Interviewer: What is the target?

Designer: RsfS, a bacterial ribosomal silencing factor that keeps the ribosomal subunits from joining.

Interviewer: And the site?

Designer: It spans strands carrying the greasy Phe37, Trp77 and Leu79 and the acidic Glu70 and Asp81, helical residues including Phe97, Tyr98 and Leu103, and a loop bearing Phe33. Every structure and binding effect here is a prediction from assessing modelled interfaces, not a measurement.

Interviewer: The target sequence is: MEGAILARRIVDLLADRQAEDILLLDIGKVTLFADYFVIASAETTRQMRALCDALDSELAKDGITPYGREGEPDSGWILLDLGDVIVHIFAPDERNFYDLEGLYRAATPVVRIQ

The starting nanobody, numbered sequentially rather than by an antibody scheme, is: QVQLQESGGGLVQPGGSLRLSCAASGRTFPLSSMGWFRQAPGKGREFVASIFGAEERIDYTDSVKGRFTISRDNAKNTMYLQMNNLKPEDTATYYCARGMPRRGRFREEHVTHWGQGTQVTVSS

Predicted structure:
């Protein structure tokens, strides 16, 4: 699956599962390790875990195996490495604190769903 | 799969310098928290220094502040520890460590990957 198509599918899946403040960034001109970030917020540890489970289930149906998963729900930041696409699920406080969007401010926003 | 390989340890006189390197594999190195821990004989492993993000969040234990400098080169997937003005109490096995960022100090229980360690000995 092409990276842009995968990224938009992840956005749709997160939106369907009521993740908040979903942002798709085109980072291909800023970094060499991926083409897109998908960044979203989950208000609770339970929601964060549910989103990760839903992503795992839906990606498996598409035959997509992640390169890896990092972080824990209790740390407030989970990273899912899908190759061309990196998915970031944050608790709201951690999203503001780490400010990944500010670190990659040269990247191009493609989609924003609040 | 993340793998960490330290190098640069050795024997040095007090006041001398060494530069440790940690070669890392893995796709998300620029997003990781990286750090150095050390363990002297008969003691627990202790935090030395950490670096997160584009060098904006660096932390040192008090005893090395001003003498040690942590840095990283994301293009080479490599972290460094420049150790100046070495003292006998710096003698230890130094371990490269990787984990996801957390608020506060990079703690041993949050390390997800360790290197094999490299020996630093500071002796007259």
């Amino acid at each position: 699956m092409e990276g842009a198509i995968l990224a938009r599918r992840i956005v749709d899946l997160l939106a369907d599962r009521q993740a908040e403040d979903i942002l798709l960034l085109d980072i291909g001109k800023v970094t060499l390790f991926a083409d897109y970030f998908v960044i979203a917020s989950a208000e609770t540890t339970r929601q964060m875990r549910a989103l990760c489970d839903a992503l795992d289930s839906e990606l498996a149906k598409d035959g997509i195996t992640p390169y890896g998963r990092e972080g824990e729900p209790d740390s407030g930041w989970i990273l899912l490495d899908l190759g061309d696409v990196i998915v970031h699920i944050f608790a709201p406080d951690e999203r503001n604190f780490y400010d990944l969007e500010g670190l990659y401010r040269a990247a191009t926003p493609v989609v924003r769903i609040q | 799969q993340v793998q960490l390989q330290e190098s640069g340890g050795g024997l040095v006189q007090p006041g001398g310098s060494l530069r440790l390197s940690c070669a890392a594999s893995g796709r998300t190195f620029p997003l990781s928290s990286m750090g150095w821990f050390r363990q002297a004989p008969g003691k627990g492993r202790e935090f030395v220094a950490s670096i997160f993000g584009a060098e904006e969040r660096i932390d040192y234990t008090d005893s090395v502040k001003g003498r040690f400098t942590i840095s990283r080169d994301n293009a080479k997937n490599t972290m460094y520890l420049q150790m100046n003005n070495l003292k006998p109490e710096d003698t230890a096995t130094y371990y490269c460590a990787r984990g996801m960022p957390r608020r506060g100090r990079f703690r041993e229980e949050h390390v997800t990957h360790w290197g094999q360690g490299t020996q630093v000995t500071v002796s007259s």

Each round mutates the baseline, the best design so far. What happens in round 1, with E56D, R57Y and R102Y?

Designer: It scores below the baseline. In the starting binder, Glu56 grazes target Leu103, Arg57 lies against target Phe97 and Tyr98, and Arg102 forms a salt bridge with target Asp74. Tyrosine cannot supply that charge, but the variant has no reliable placement, so the cause is uncertain.

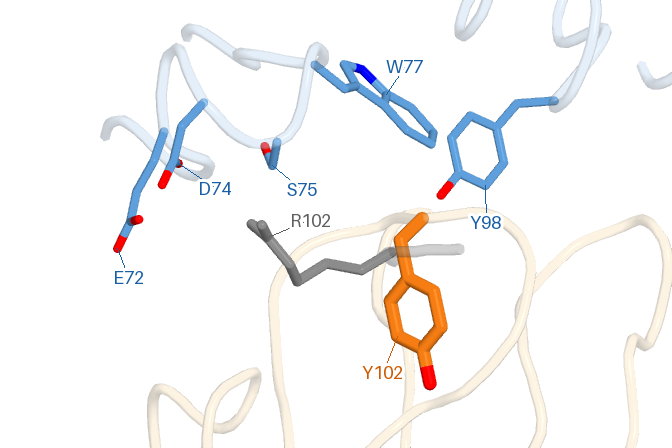
R102Y, laid onto the earlier pose near target Asp74, Ser75 and Tyr98, with the old side chain gray, the new one orange and target residues blue. Throughout, dashed lines are the polar contacts of just the one model drawn; only those that persist from model to model count as bonds in the text.

Interviewer: Round 2 is P101G alone.

Designer: Predicted binding is weaker. The binder's Pro101, in CDR3, rests against target Trp77 and Tyr98. Glycine removes the ring and loosens the backbone, either of which could explain why no clear binding mode emerges.

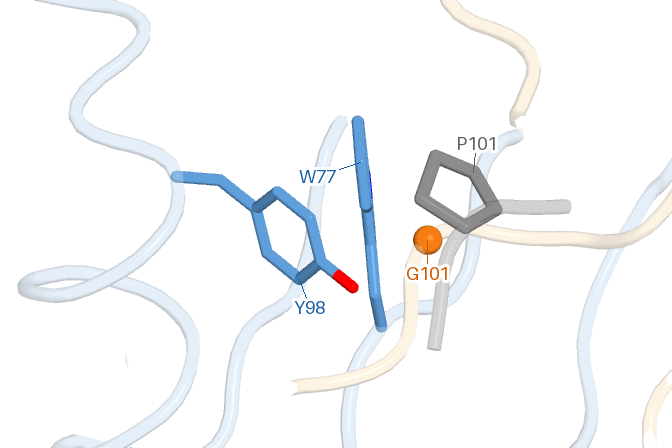
P101G beside target Trp77 and Tyr98.

Interviewer: What about R27E, E56A and R103A in round 3?

Designer: Predicted affinity decreases sharply, and the model cannot settle on a pose. Binder Arg27 pairs with target Asp81, where glutamate would presumably be repelled. Alanine also cannot reproduce binder Arg103's hydrogen bond to the backbone of target Asp93. The separate effects are unknown.

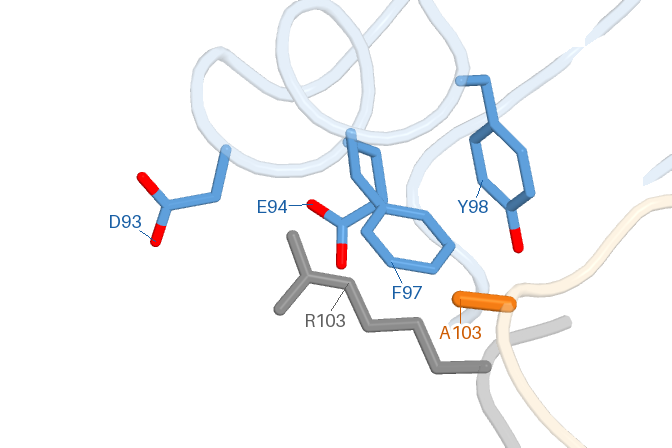
R103A, laid onto the earlier pose near target Asp93, Phe97 and Tyr98.

Interviewer: Round 4 pairs R98W with R102K.

Designer: The pair scores below the baseline, with no dependable pose. Binder Arg98 forms a salt bridge with target Glu70. Lysine keeps the charge at 102, while tryptophan swaps the charge at 98 for bulk, making it the likelier suspect.

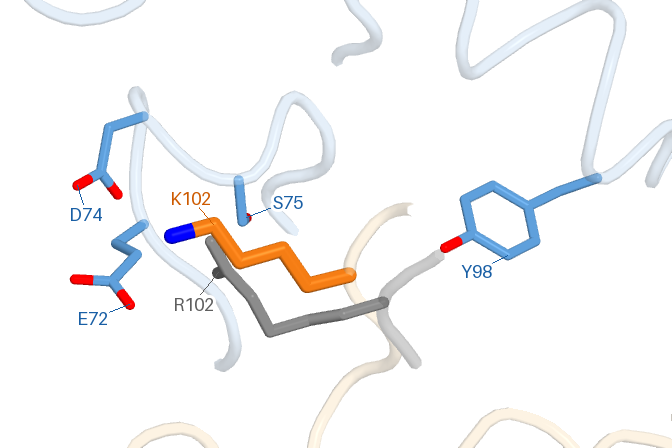
R102K near target Asp74, Ser75 and Tyr98.

Interviewer: And L31V, M100S and R102K in round 5?

Designer: Predicted binding weakens. Binder Leu31, in CDR1, nestles among target Phe33, Phe37, Leu79 and Tyr104, and binder Met100 lies over target Trp77. Shorter side chains probably cover these greasy surfaces less well, though the new arrangement is unresolved.

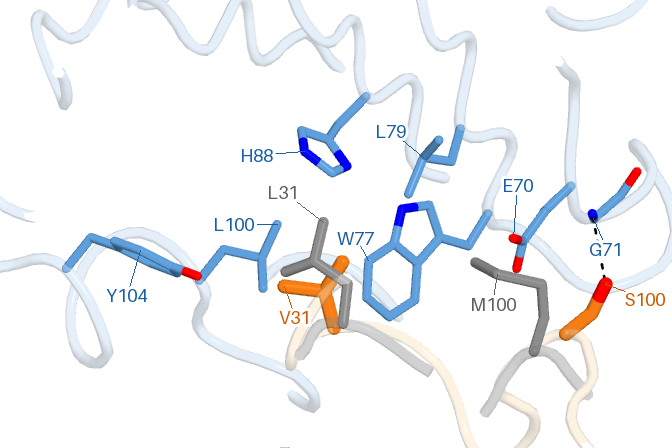
L31V and M100S near target Trp77, Leu79 and Tyr104.

Interviewer: Round 6 brings T28S, L31R and R102D.

Designer: It scores far below the baseline and finds no convincing placement. Serine lacks the methyl group of binder Thr28, which touches target Leu79. Arginine brings charge to a hydrophobic patch, and aspartate would face the target's acidic Asp74. Any of these could contribute.

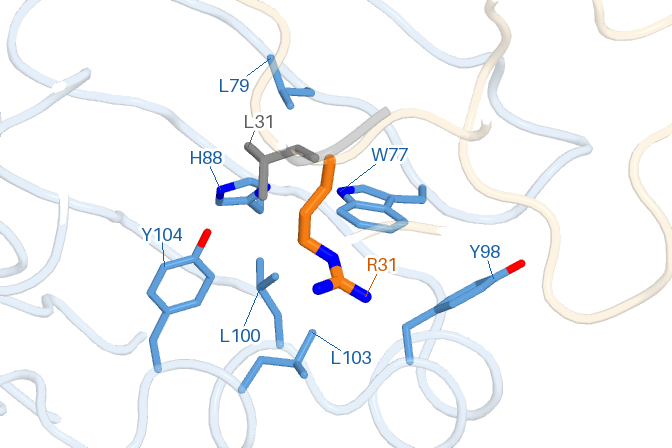
L31R, laid onto the earlier pose near target Leu79, His88 and Tyr104.

Interviewer: How do R57I, R102H and R103K fare in round 7?

Designer: Predicted binding is much weaker. The binder's original arginines hydrogen-bond to the backbone of target Phe97, pair with target Asp74 and reach the backbone of target Asp93, respectively. Losing their broad, hydrogen-bonding tips together may be too much, but there is no trustworthy pose to check.

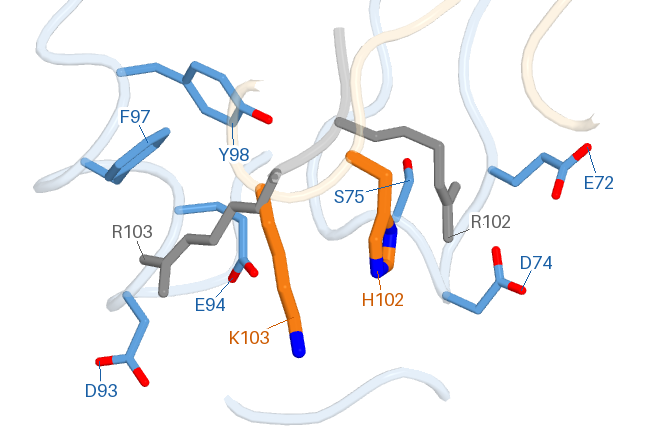
R103K and R102H, laid onto the earlier pose near target Asp74, Asp93 and Phe97.

Interviewer: Round 8 has F52Y, R98T and R102H.

Designer: There is a large decrease in predicted affinity, and the pose is undetermined. Binder Phe52, against target Trp77 and Tyr98, gains a hydroxyl, while the arginines pairing with target Glu70 and Asp74 both go. As in round 4, the lost charge at 98 is a plausible contributor.

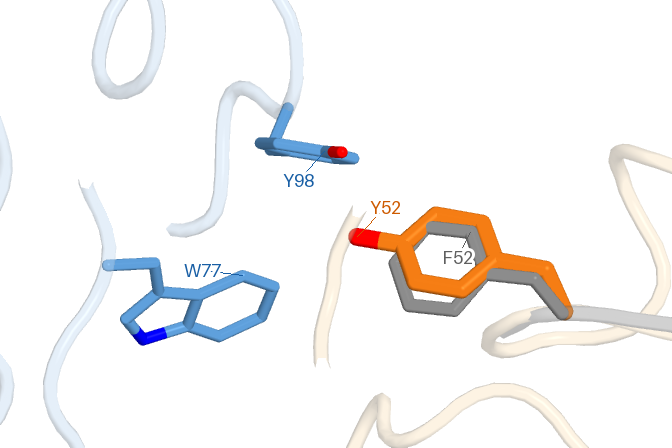
F52Y beside target Trp77 and Tyr98.

Interviewer: What do M100R and R102A do in round 9?

Designer: They score about level with the baseline, which stays. The binder's new Arg100 gives up methionine's contacts with target Glu70, Gly71 and Trp77 and just brushes Ser75. Binder Ala102 loses the salt bridge but keeps its backbone hydrogen bond to target Tyr98. That bridge looks dispensable here, so its loss alone may not explain earlier rounds.

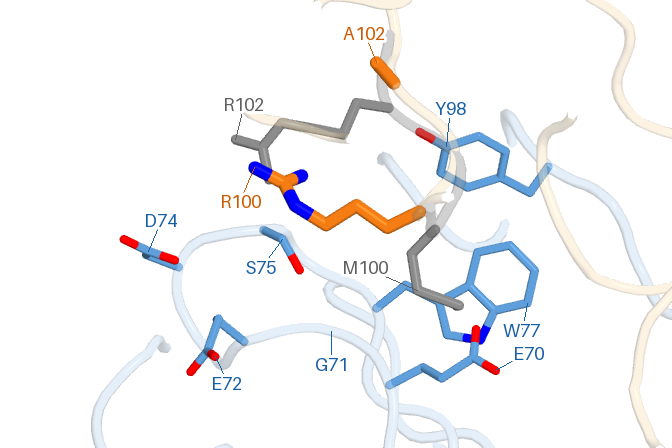
M100R and R102A near target Asp74, Ser75, Trp77 and Tyr98.

Interviewer: Round 10 combines R27W, T28R and M100K.

Designer: This scores far below the baseline, without a credible pose. Besides pairing with target Asp81, binder Arg27 hydrogen-bonds to the backbone of target Phe33 and Gly83, an arrangement tryptophan is unlikely to copy. Charges also replace neutral residues beside target Leu79 and Trp77, so the cause may be shared.

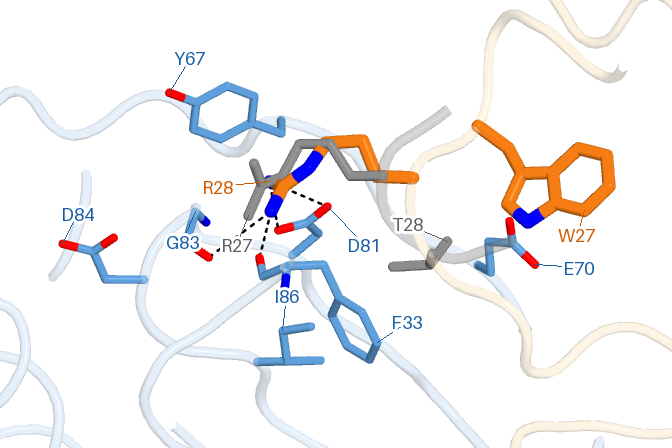
T28R and R27W near target Phe33, Glu70, Asp81 and Gly83.

Interviewer: What about T28L, G53P and A54S in round 11?

Designer: Predicted affinity increases, and this becomes the baseline. Binder Leu28 gives up threonine's hydrogen bond to target Glu70 and sits against target Leu79 and Asp81. In CDR2, Pro53 makes no consistent contact and Ser54 skims target Leu103. Binder Phe52 trades target Trp77 for Phe97, and binder Arg27 loses some packing. Leucine's greasier surface may help, but it is not tested alone.

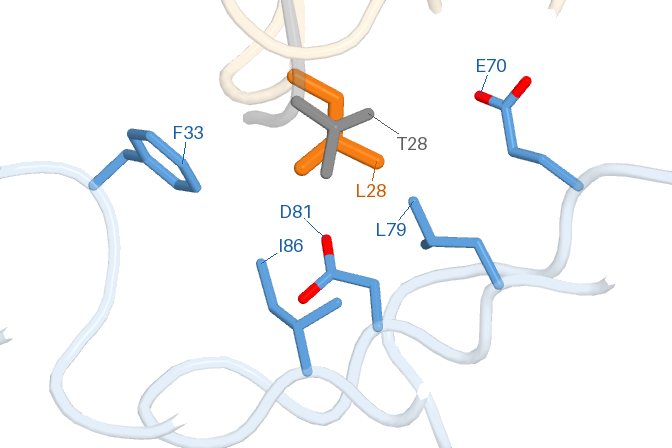
T28L near target Glu70, Leu79 and Asp81.

Interviewer: Round 12 is P30G, M100R and R102G.

Designer: Predicted binding is weaker than the new baseline's. Binder Gly30 loses proline's contact with target Phe33, and binder Arg100 keeps target Trp77 but leaves Glu70 and Leu79. The binder's Gly102 and Arg103 both lose backbone hydrogen bonds to target Tyr98, and Arg103 also lets go of target Asp93. A more flexible CDR3 could be responsible.

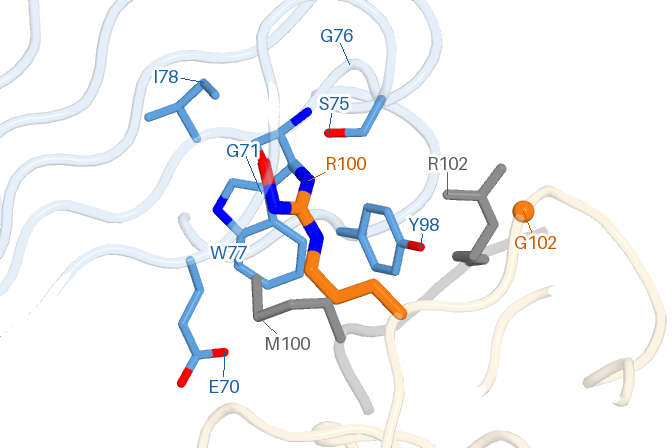
M100R and R102G near target Glu70, Trp77 and Tyr98.

Interviewer: And L31E by itself, in round 13?

Designer: Predicted affinity decreases steeply, leaving no well-defined pose. Binder Leu31 sits among target Phe33, Phe37 and Tyr104. Burying a carboxylate there would mean shedding water with no positive partner in return, a likely reason for the drop.

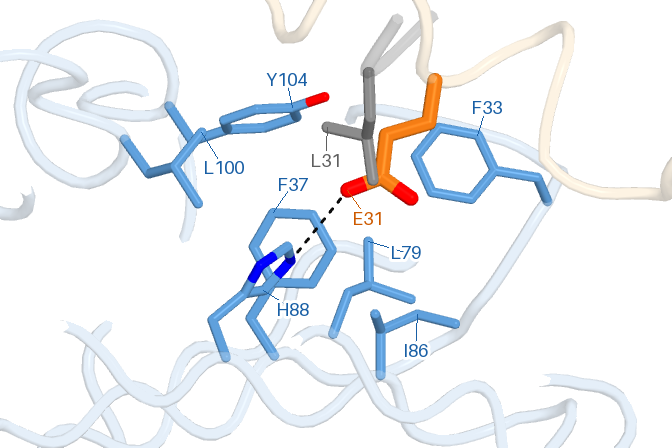
L31E near target Phe33, Phe37 and Tyr104.

Interviewer: Round 14 pairs L28H with P101I.

Designer: The pair scores far below the baseline, and its placement is unclear. Histidine puts a polar ring where binder Leu28 meets target Leu79. Isoleucine remains greasy but lacks proline's backbone constraint beside target Trp77 and Tyr98. With round 2, that hints that proline's shape matters, though histidine could be the cause here.

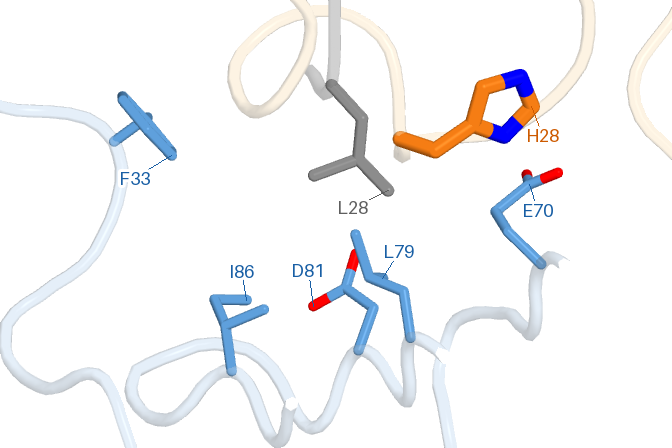
L28H near target Phe33, Leu79 and Asp81.

Interviewer: What does S32F do in round 15?

Designer: Predicted binding is stronger, and the mutation is carried forward. Binder Ser32 makes no lasting contact, whereas phenylalanine lightly touches target Glu70 and Leu79. The gain belongs to this mutation and may reflect extra hydrophobic cover, though such light contacts explain little.

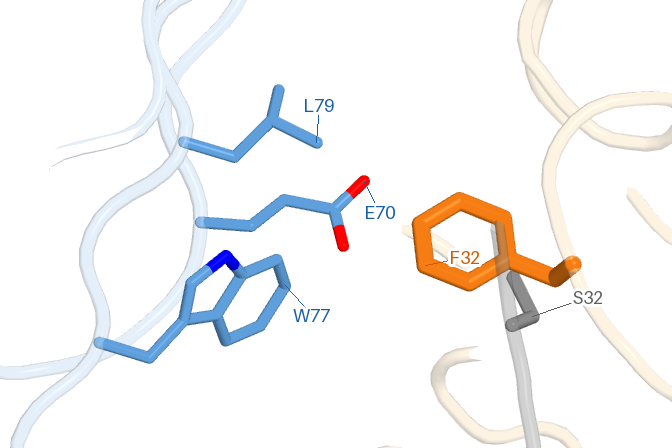
S32F near target Glu70, Trp77 and Leu79.

Interviewer: Round 16 has P30G and E55A.

Designer: It scores above the baseline and replaces it. Binder Gly30 only grazes target Phe33, where proline lay against it, and binder position 55 has no regular contact before or after. The contacts don't explain the gain. Removing a negative charge might suit this acidic site, and P30G evidently need not be harmful, despite round 12.

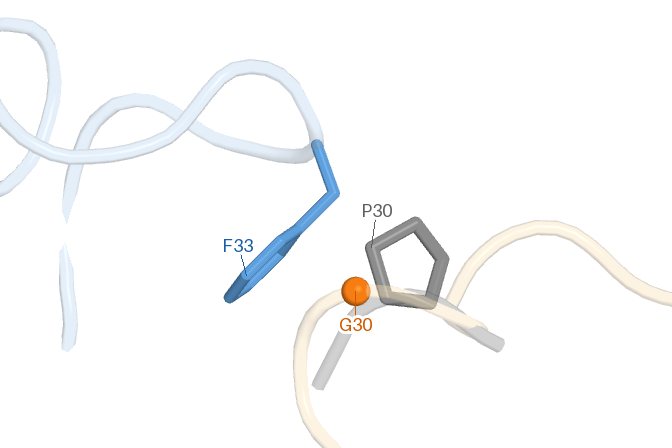
P30G beside target Phe33.

Interviewer: And L31A with R98K in round 17?

Designer: Predicted affinity decreases. Binder Lys98 preserves the salt bridge to target Glu70, but binder Ala31 keeps only target Phe33, losing Phe37 and His88. Binder Met100 picks up His88, while binder Arg103 leaves target Leu103. The smaller side chain at 31 is the likelier cause, consistent with round 5.

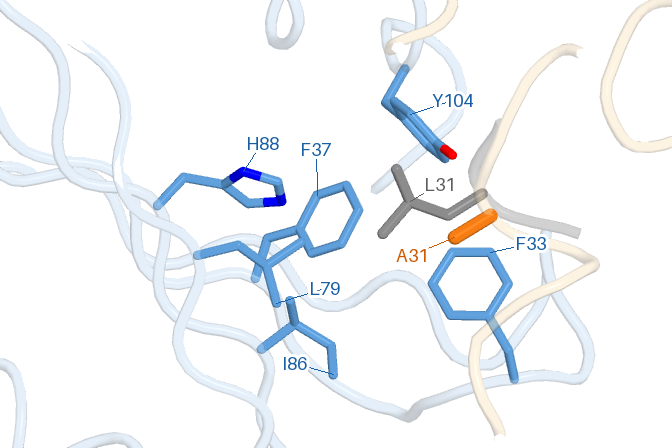
L31A near target Phe33, Phe37 and His88.

Interviewer: Which design is best overall?

Designer: The round 16 design, carrying T28L, P30G, S32F, G53P, A54S and E55A. It scores far above the start, with a confidently predicted interface.

Its sequence is: QVQLQESGGGLVQPGGSLRLSCAASGRLFGLFSMGWFRQAPGKGREFVASIFPSAERIDYTDSVKGRFTISRDNAKNTMYLQMNNLKPEDTATYYCARGMPRRGRFREEHVTHWGQGTQVTVSS

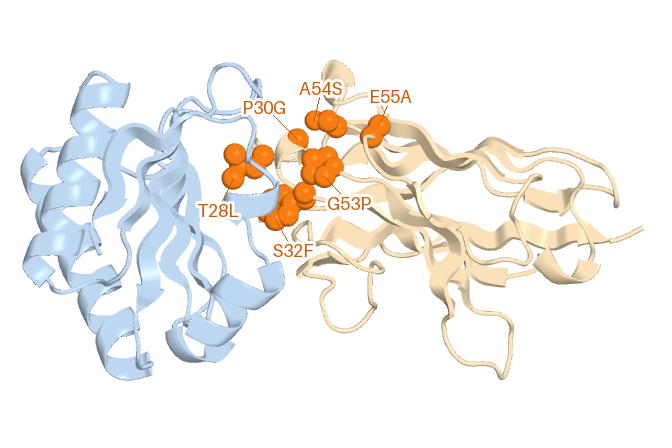
The whole final complex, with the target pale blue, the binder pale orange and side chains that differ from the start as orange spheres.

Interviewer: So what does this target want from a binder?

Designer: The predictions favor a hydrophobic CDR1 flanked by positive charges. In the final model, binder Leu28 meets target Phe33, Leu79 and Ile86, binder Leu31 meets target Phe33, Phe37 and His88, and binder Phe32 rests on target Trp77. Binder Arg27 pairs with target Asp81 and bonds to nearby backbone, while binder Arg98 pairs with target Glu70.

In CDR3, they favor keeping Met100 against target Trp77 and Tyr98, and the rigid Pro101, now beside target Leu103. Binder Arg102 and Arg103 end up against the target's helical residues, though alanine at 102 is tolerated alongside arginine at 100.

They disfavor an acid at binder position 31 and glycine at 101, each shown by a single mutation. On evidence from combined mutations, they also argue against shrinking Leu31 or removing the positive charge at 27 or 98.